The target was a MarR family transcriptional regulator.

Target sequence: MKELKIKRVYEAPALDDGVRILVDRLWPRGIKKEDAHIDFWDKEIAPSTELREWFGHKPELFEEFSKKYMQELKNHEDRLKEIKEMLKTKNVTLVYGAKDTKDNQAVVLKKVIDKI

Starting nanobody sequence: EVQLVESGGGVVQPGGSLRLSCAASGFTLSYSTNYWYRQAAGIERELIAAITNYGIALYVDSVKGRFTISRDNSENTMYLQMNSLRAEDTGLYYCARIYFRRRGGQLRAEFFESWGQGTLVTVSS

This is the structural model for those sequences.
């Protein structure tokens, strides 16, 4: 399996990022599409609007957020398997906008994909 | 039907130059990220360069400063200008594209990968 990476959208893209998938429901502020180098903007795999707003980027809610987001991801099993299939031949980078590099949806999504 | 056809390979001496072409049909190059790979004998294909749909070029460290990827949208053709060639650049060079298509009104996308047959580059004295 090739590497599944996580990268903030504001970090410089690199060729070894492979397929770059944006996993925010909203386009990140302050960056143009041409600068972000996103191969696919997967709004549907991102947390629901309700879950994102409830979480509010509060670190103390992250463990519960993770459990709720994992429940939402059960509705996207086919998509998760497609990402896993890409990893047989290519790196994949989950791109996100949030400032917190530890407590964000991309960290949870990577854990779910790693376990498939 | 999607086709990618590489050309421009040949035999050159170390320090020489070659320009590879990748002619695309059945799709428009500027709608996706497109790639150059190479494969030396007995080794897996190595990704070496990409050009995004916005025309931004990315390279692996081993070719930065020596290779330039570009695209001519009017000819639907991608190029790889290779300068300061070294023996380790010898191999079969492929172009490829990755494409996501939304299916049947659903928001999820299918992943596709298309390849050409390759063009041989030999760097020898």
């Amino acid at each position: 399996m090739k590497e599944l990476k996580i990268k903030r959208v504001y970090e410089a893209p690199a060729l070894d990022d492979g397929v770059r998938i944006l996993v925010d429901r909203l386009w990140p502020r302050g960056i143009k599409k041409e600068d972000a180098h996103i191969d696919f903007w997967d709004k549907e795999i991102a947390p629901s609007t309700e879950l994102r707003e409830w979480f509010g980027h509060k670190p103390e809610l992250f463990e519960e957020f993770s459990k709720k987001y994992m429940q939402e991801l059960k509705n996207h099993e086919d998509r998760l398997k497609e990402i896993k299939e890409m990893l047989k031949t290519k790196n994949v980078t989950l791109v996100y906008g949030a400032k917190d590099t530890k407590d964000n949806q991309a960290v949870v999504l990577k854990k779910v994909i790693d376990k498939i | 039907e999607v086709q990618l056809v590489e050309s421009g390979g040949g035999v050159v001496q170390p320090g020489g130059s070659l320009r590879l072409s990748c002619a695309a049909s059945g799709f428009t190059l500027s709608y996706s990220t497109n790639y150059w790979y190479r494969q030396a004998a007995g080794i897996e294909r190595e990704l070496i360069a990409a050009i995004t749909n916005y025309g931004i070029a990315l390279y692996v460290d081993s070719v930065k400063g020596r290779f330039t990827i570009s695209r001519d949208n009017s000819e639907n053709t991608m190029y790889l200008q290779m300068n300061s060639l070294r023996a380790e650049d010898t191999g079969l060079y492929y172009c490829a594209r990755i494409y996501f298509r939304r299916r049947g009104g659903q928001l999820r996308a299918e992943f596709f990968e298309s390849w050409g047959q390759g063009t041989l580059v030999t760097v020898s004295s």

Nothing here was measured in an experiment: structures and binding outcomes alike were computed predictions.

As for the first candidate, F100M, the binder ended up with worse predicted binding than the starting design, which remained the template. In CDR3, Phe100 had rested against the target's Val19, Phe40 and Met86, whereas Met100 could not be placed with confidence. A flat, rigid ring may have suited that hydrophobic patch better than a flexible chain.

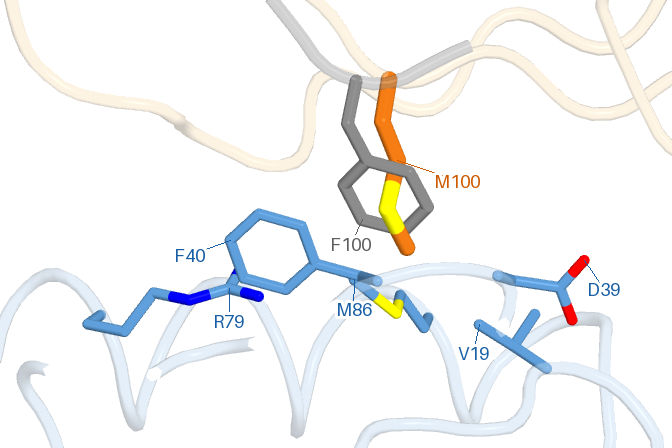
F100M, with the old side chain in gray, the new one in orange and target residues, including Val19, Phe40 and Met86, in blue. The close-ups each come from a single predicted structure, whose polar contacts are dashed; the discussion ignores those that don't recur across predictions.

If the binder took on R102G, its engagement with the target was expected to suffer, and the mutation was dropped. Arg102 in CDR3 had lain against target Phe40, and the glycine version gave no dependable geometry. Removing the side chain probably uncovered the ring and may have loosened the loop.

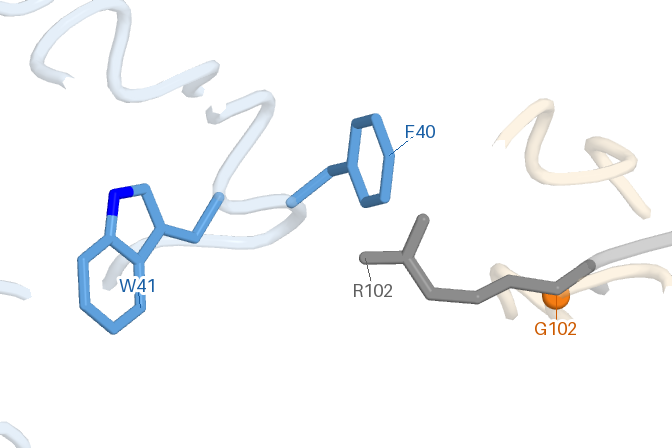
R102G beside target Phe40 and Trp41.

The verdict on A109L was improved predicted binding, and this candidate became the template. Both alanine and leucine at this CDR3 position touched target Phe40. The larger, branched side chain presumably buried more of the nonpolar surface around that ring.

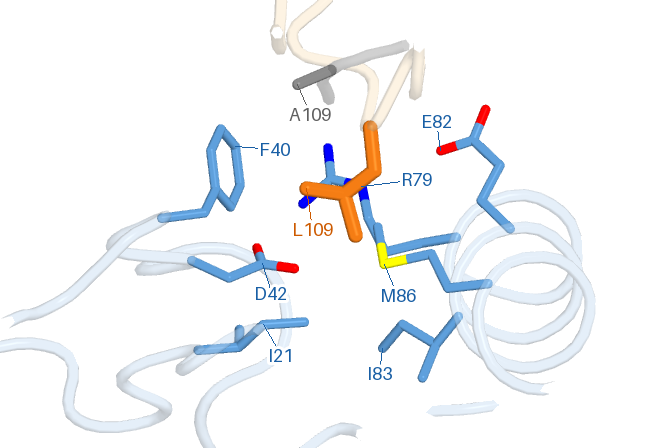
A109L among target residues including Ile21, Phe40, Ile83 and Met86.

As for Y54V+F111L, the binder came out worse in the prediction, and neither mutation was kept. Tyr54 in CDR2 had leaned on target Lys33 and Glu34, and Phe111 in CDR3 on target Met86 and Lys90. Neither replacement was positioned reliably. Both exchanged an aromatic ring for a smaller aliphatic group, but the loss could not be assigned to either alone.

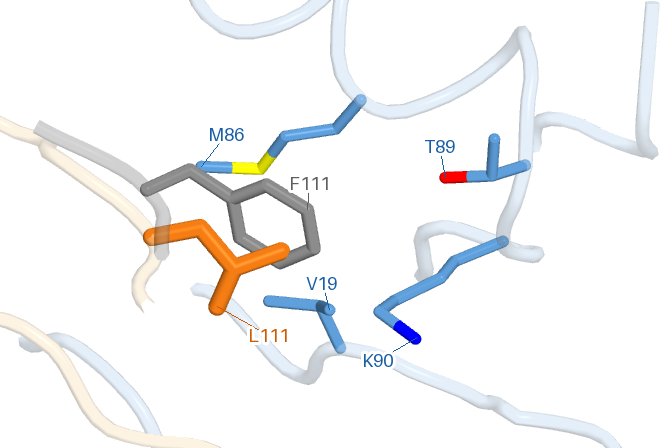
F111L near target Val19, Met86, Thr89 and Lys90.

With T33S, the binder's engagement was predicted to be impaired, so threonine stayed. Either residue at this CDR1 position hydrogen-bonded to target Asp39, and the candidate even gained a salt bridge from binder Glu44 to target Lys2. The contacts did not explain the decline, though threonine's methyl group may have helped hold the hydroxyl in place.

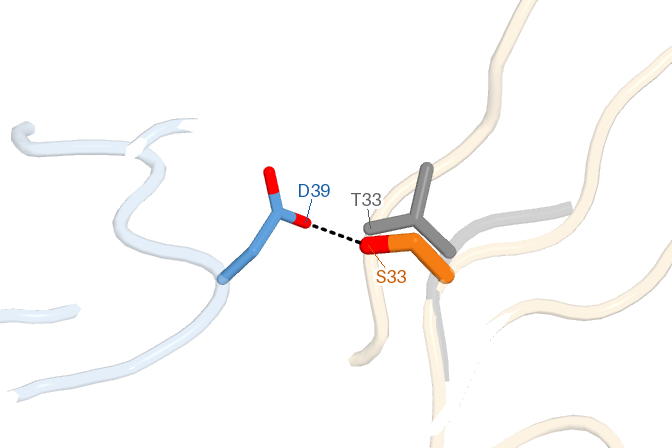
T33S next to target Asp39.

The computed verdict on I98R was greatly reduced binding, and it was rejected. Ile98 in CDR3 had been packed against target Lys90, while the arginine's position was uncertain. A long, positively charged side chain beside that lysine plausibly brought both crowding and repulsion.

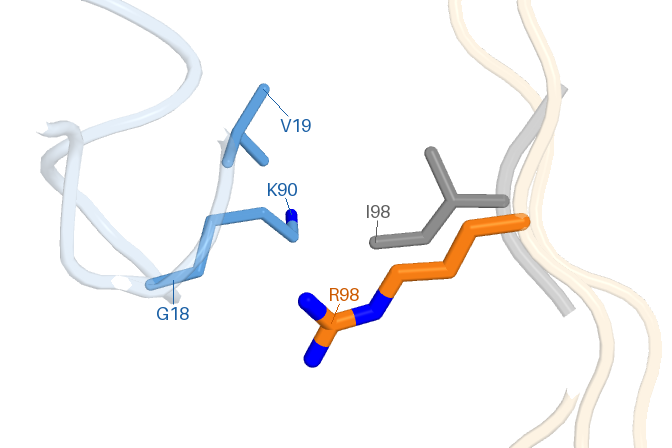
I98R with target Gly18, Val19 and Lys90.

As for I56G+R108T, the binder ended up binding better in the model, and both mutations entered the template. In CDR2, Ile56 had sat against target His37, whereas Gly56 only grazed it and Glu34. In CDR3, Arg108 had brushed target Asp78 and Arg79, and Thr108 made similarly faint contact with target Phe40, Arg79 and Glu82.

Elsewhere, binder Leu58 reached target Pro13 and binder Leu109 reached target Ile21, while binder Val60 left target Leu15. The smaller residues may have let their neighbors settle more closely, but their separate contributions were unknown.

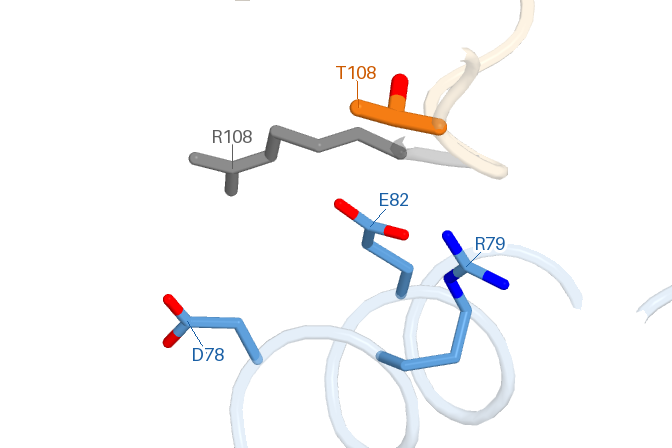
R108T alongside target Asp78, Arg79 and Glu82.

If the binder took on Y54G, its engagement was expected to stay about the same, and the template kept its tyrosine. Packing against target Lys33 and Glu34 shrank to a glancing touch on Glu34, while binder Gln106 gained a hydrogen bond to target Glu44. Either the CDR2 ring contributed little on this charged surface, or the new bond made up for it.

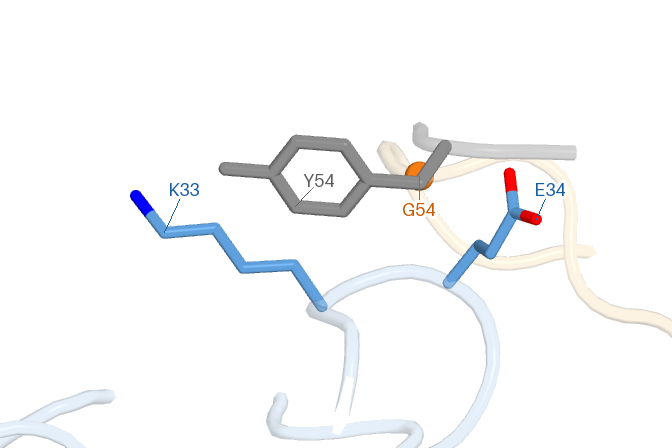
Y54G beside target Lys33 and Glu34.

The verdict on L109R was a large predicted loss of binding, so leucine was retained. Leu109 had nestled among target Ile21, Phe40, Arg79, Glu82, Ile83 and Met86, with a backbone hydrogen bond to Glu82. Arg109 kept only the contact with Arg79. This largely hydrophobic pocket appeared to be a poor home for a charged group.

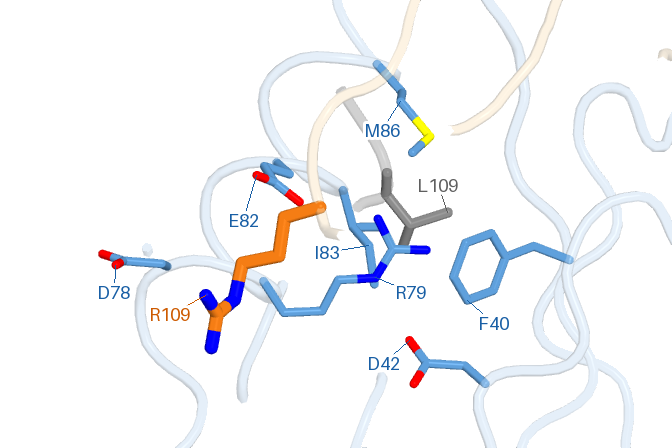
L109R among target residues including Phe40, Arg79, Glu82 and Met86.

As for G56F+F100W, modelled binding ended up worse, and the pair was discarded. Phe56 restored CDR2 packing on target His37, which also gained a hydrogen bond with binder Thr52, and Trp100 met target Phe40 as Phe100 had. However, binder Leu58, Leu107 and Leu109 lost their hold on target Pro13, Phe40 and Ile21, respectively. Added bulk at either mutated site may have displaced these leucines.

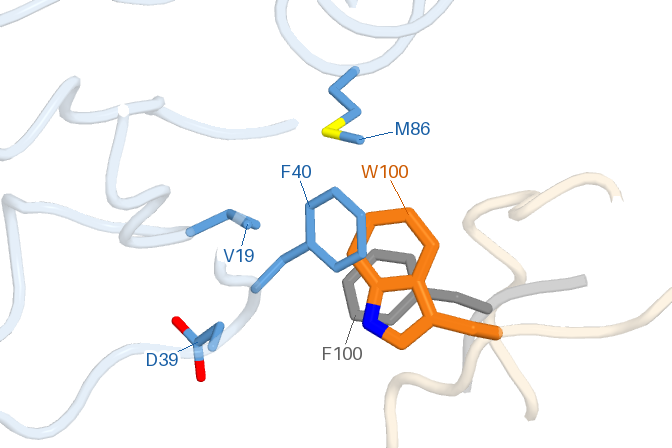
F100W near target Val19, Asp39, Phe40 and Met86.

With L109P, engagement was predicted to be severely impaired, and the template stood. Of the pocket that leucine had occupied, proline touched only target Met86, and the backbone hydrogen bond to target Glu82 disappeared. Farther away, binder Val60 regained target Leu15 and binder Tyr54 lost target Glu34. Proline's short reach and constrained backbone, which lacks an amide hydrogen, probably both counted against it.

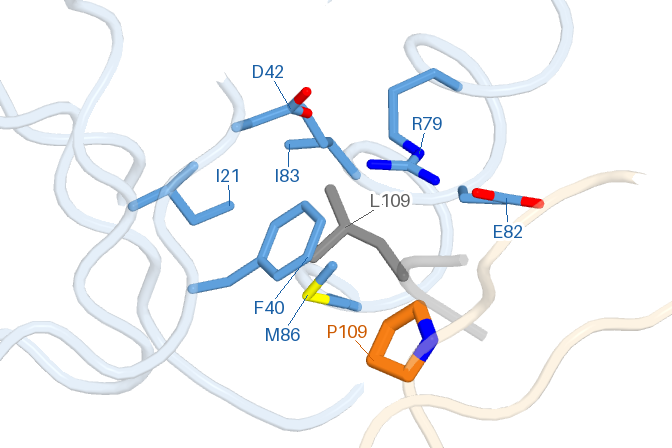
L109P with target residues including Ile21, Phe40, Glu82 and Met86.

The predicted verdict on L58K was much weaker binding, and it was set aside. Leu58 in CDR2 had covered target Pro13, Ala14, Leu15 and His37, but no trustworthy placement emerged for lysine. Its charge was probably ill suited to this mostly nonpolar patch close to target Arg20.

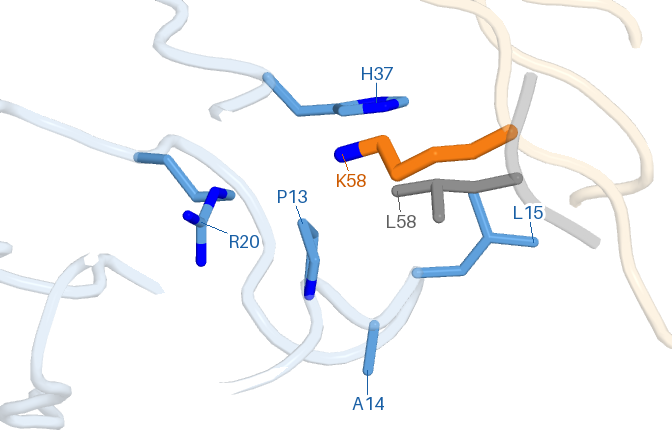
L58K near target Pro13, Ala14, Leu15, Arg20 and His37.

As for F111W, the binder ended up with better computed binding and became the template. Trp111 preserved the CDR3 packing against target Met86 and Lys90 and added a hydrogen bond to target Glu82. The indole offered a broader ring and a donor that phenylalanine lacked. That apparently outweighed losses elsewhere: the bond from framework Tyr37 to target Lys90, and binder Leu109's contact with target Ile21 and backbone bond to target Glu82.

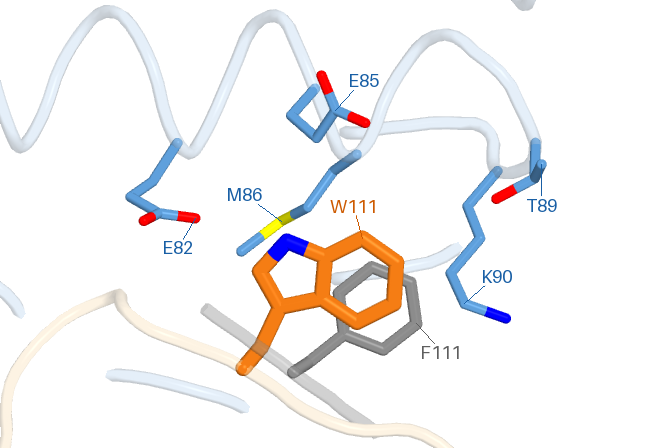
F111W beside target Glu82, Glu85, Met86, Thr89 and Lys90.

If the binder took on R102L, its engagement was expected to be enhanced, and the mutation was carried forward. By this stage Arg102 had no stable partner on the target, whereas Leu102 lay against target Phe40. Together with the earlier glycine result, this suggested that the position benefited from nonpolar bulk and did not need a charge.

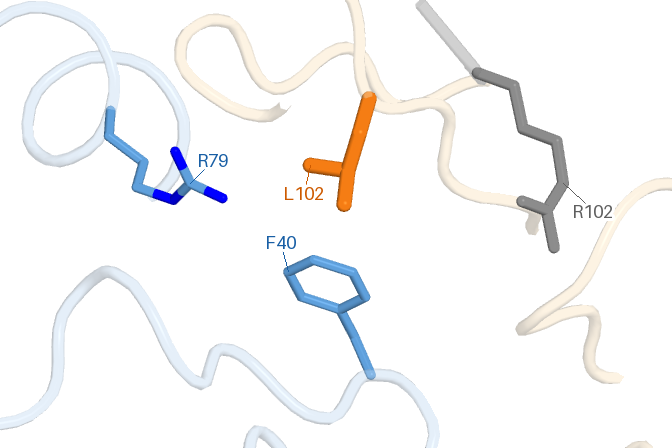
R102L next to target Phe40 and Arg79.

The verdict on L107N was reduced binding in the model, so it was not adopted. Leu107 in CDR3 had formed a backbone hydrogen bond to target Arg79, which Asn107 scarcely reached. A contact gained between binder Phe100 and target Val19 did not compensate. Because the lost bond involved the backbone, leucine may have mattered by shaping the loop.

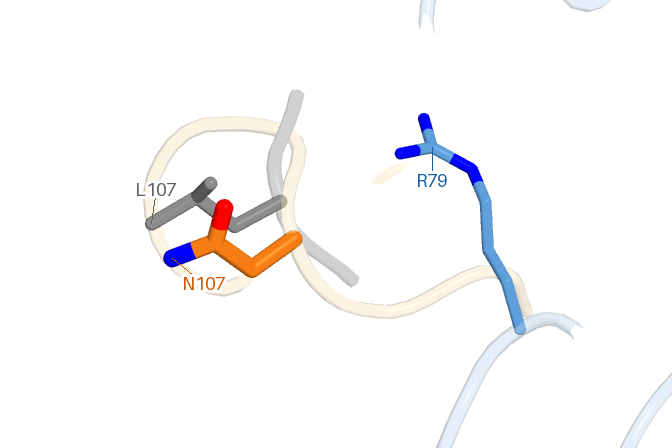
L107N alongside target Arg79.

As for L58R, predicted binding came out worse, and leucine again stayed. Arginine still touched target Leu15 and His37 and hydrogen-bonded to the backbone of target Gly18 and His37. However, it gave up target Pro13 and Ala14 and brought its positive charge near target Arg20. As with lysine, a cation seemed a poor exchange for leucine's nonpolar fit.

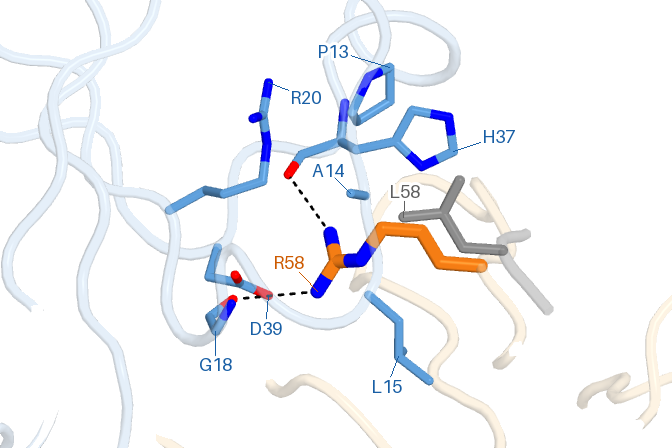
L58R among target residues including Leu15, Gly18, Arg20 and His37.

With W111Y, the binder's engagement was predicted to be roughly preserved, and the template kept tryptophan. Tyr111 packed against target Glu82 and Met86 and had a backbone hydrogen bond to Glu82, but no longer met target Lys90. Binder Tyr37 recovered its bond to that lysine, and binder Ile98 picked up target Val19. These exchanges appeared to balance out.

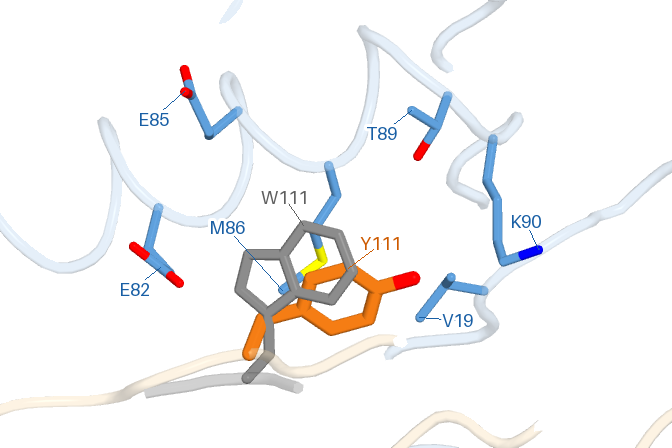
W111Y with target residues including Val19, Glu82, Met86 and Lys90.

The best design overall carried I56G+R102L+R108T+A109L+F111W. It was predicted to bind far better than the starting nanobody, with moderate confidence in the modelled interface.

Final nanobody sequence: EVQLVESGGGVVQPGGSLRLSCAASGFTLSYSTNYWYRQAAGIERELIAAITNYGGALYVDSVKGRFTISRDNSENTMYLQMNSLRAEDTGLYYCARIYFRLRGGQLTLEWFESWGQGTLVTVSS

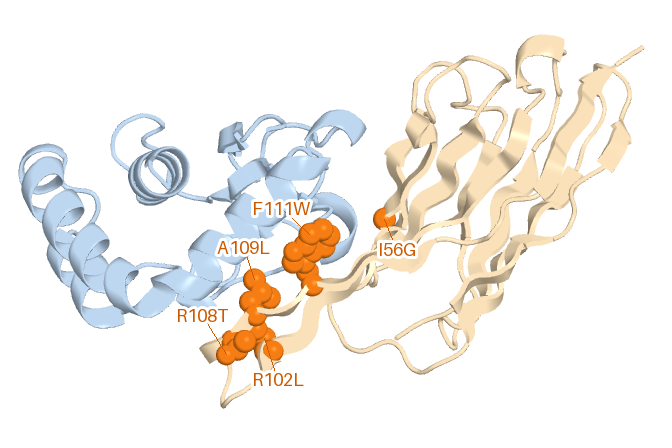
The whole final complex, with the target in pale blue, the binder in pale orange and side chains that differ from the start as orange spheres.

The predictions favored a hydrophobic CDR3 face over target Phe40 and Met86: phenylalanine at binder position 100, leucines at 102 and 109, and tryptophan or tyrosine at 111, where the binder also engaged target Glu82. They likewise favored leucine at CDR2 position 58, against target Pro13, Ala14, Leu15 and His37. Around these patches, the preferred design kept binder Thr33 bonded to target Asp39, binder Leu107 with its backbone bond to target Arg79, and binder Ile98 against target Lys90. That lysine also formed a salt bridge with binder Glu113, which was never varied. Smaller residues at binder positions 56 and 108 were favored as a pair, and the ring at 54 appeared dispensable.

The predictions ran most strongly against positive charge at binder positions 58, 98 and 109, and against proline at 109. They also disfavored serine at 33, methionine at 100, glycine at 102 and asparagine at 107, as well as enlarging 56 and 100 together or making 54 and 111 both aliphatic. New hydrogen bonds did not rescue predicted binding in candidates that disturbed the packing of binder Leu58.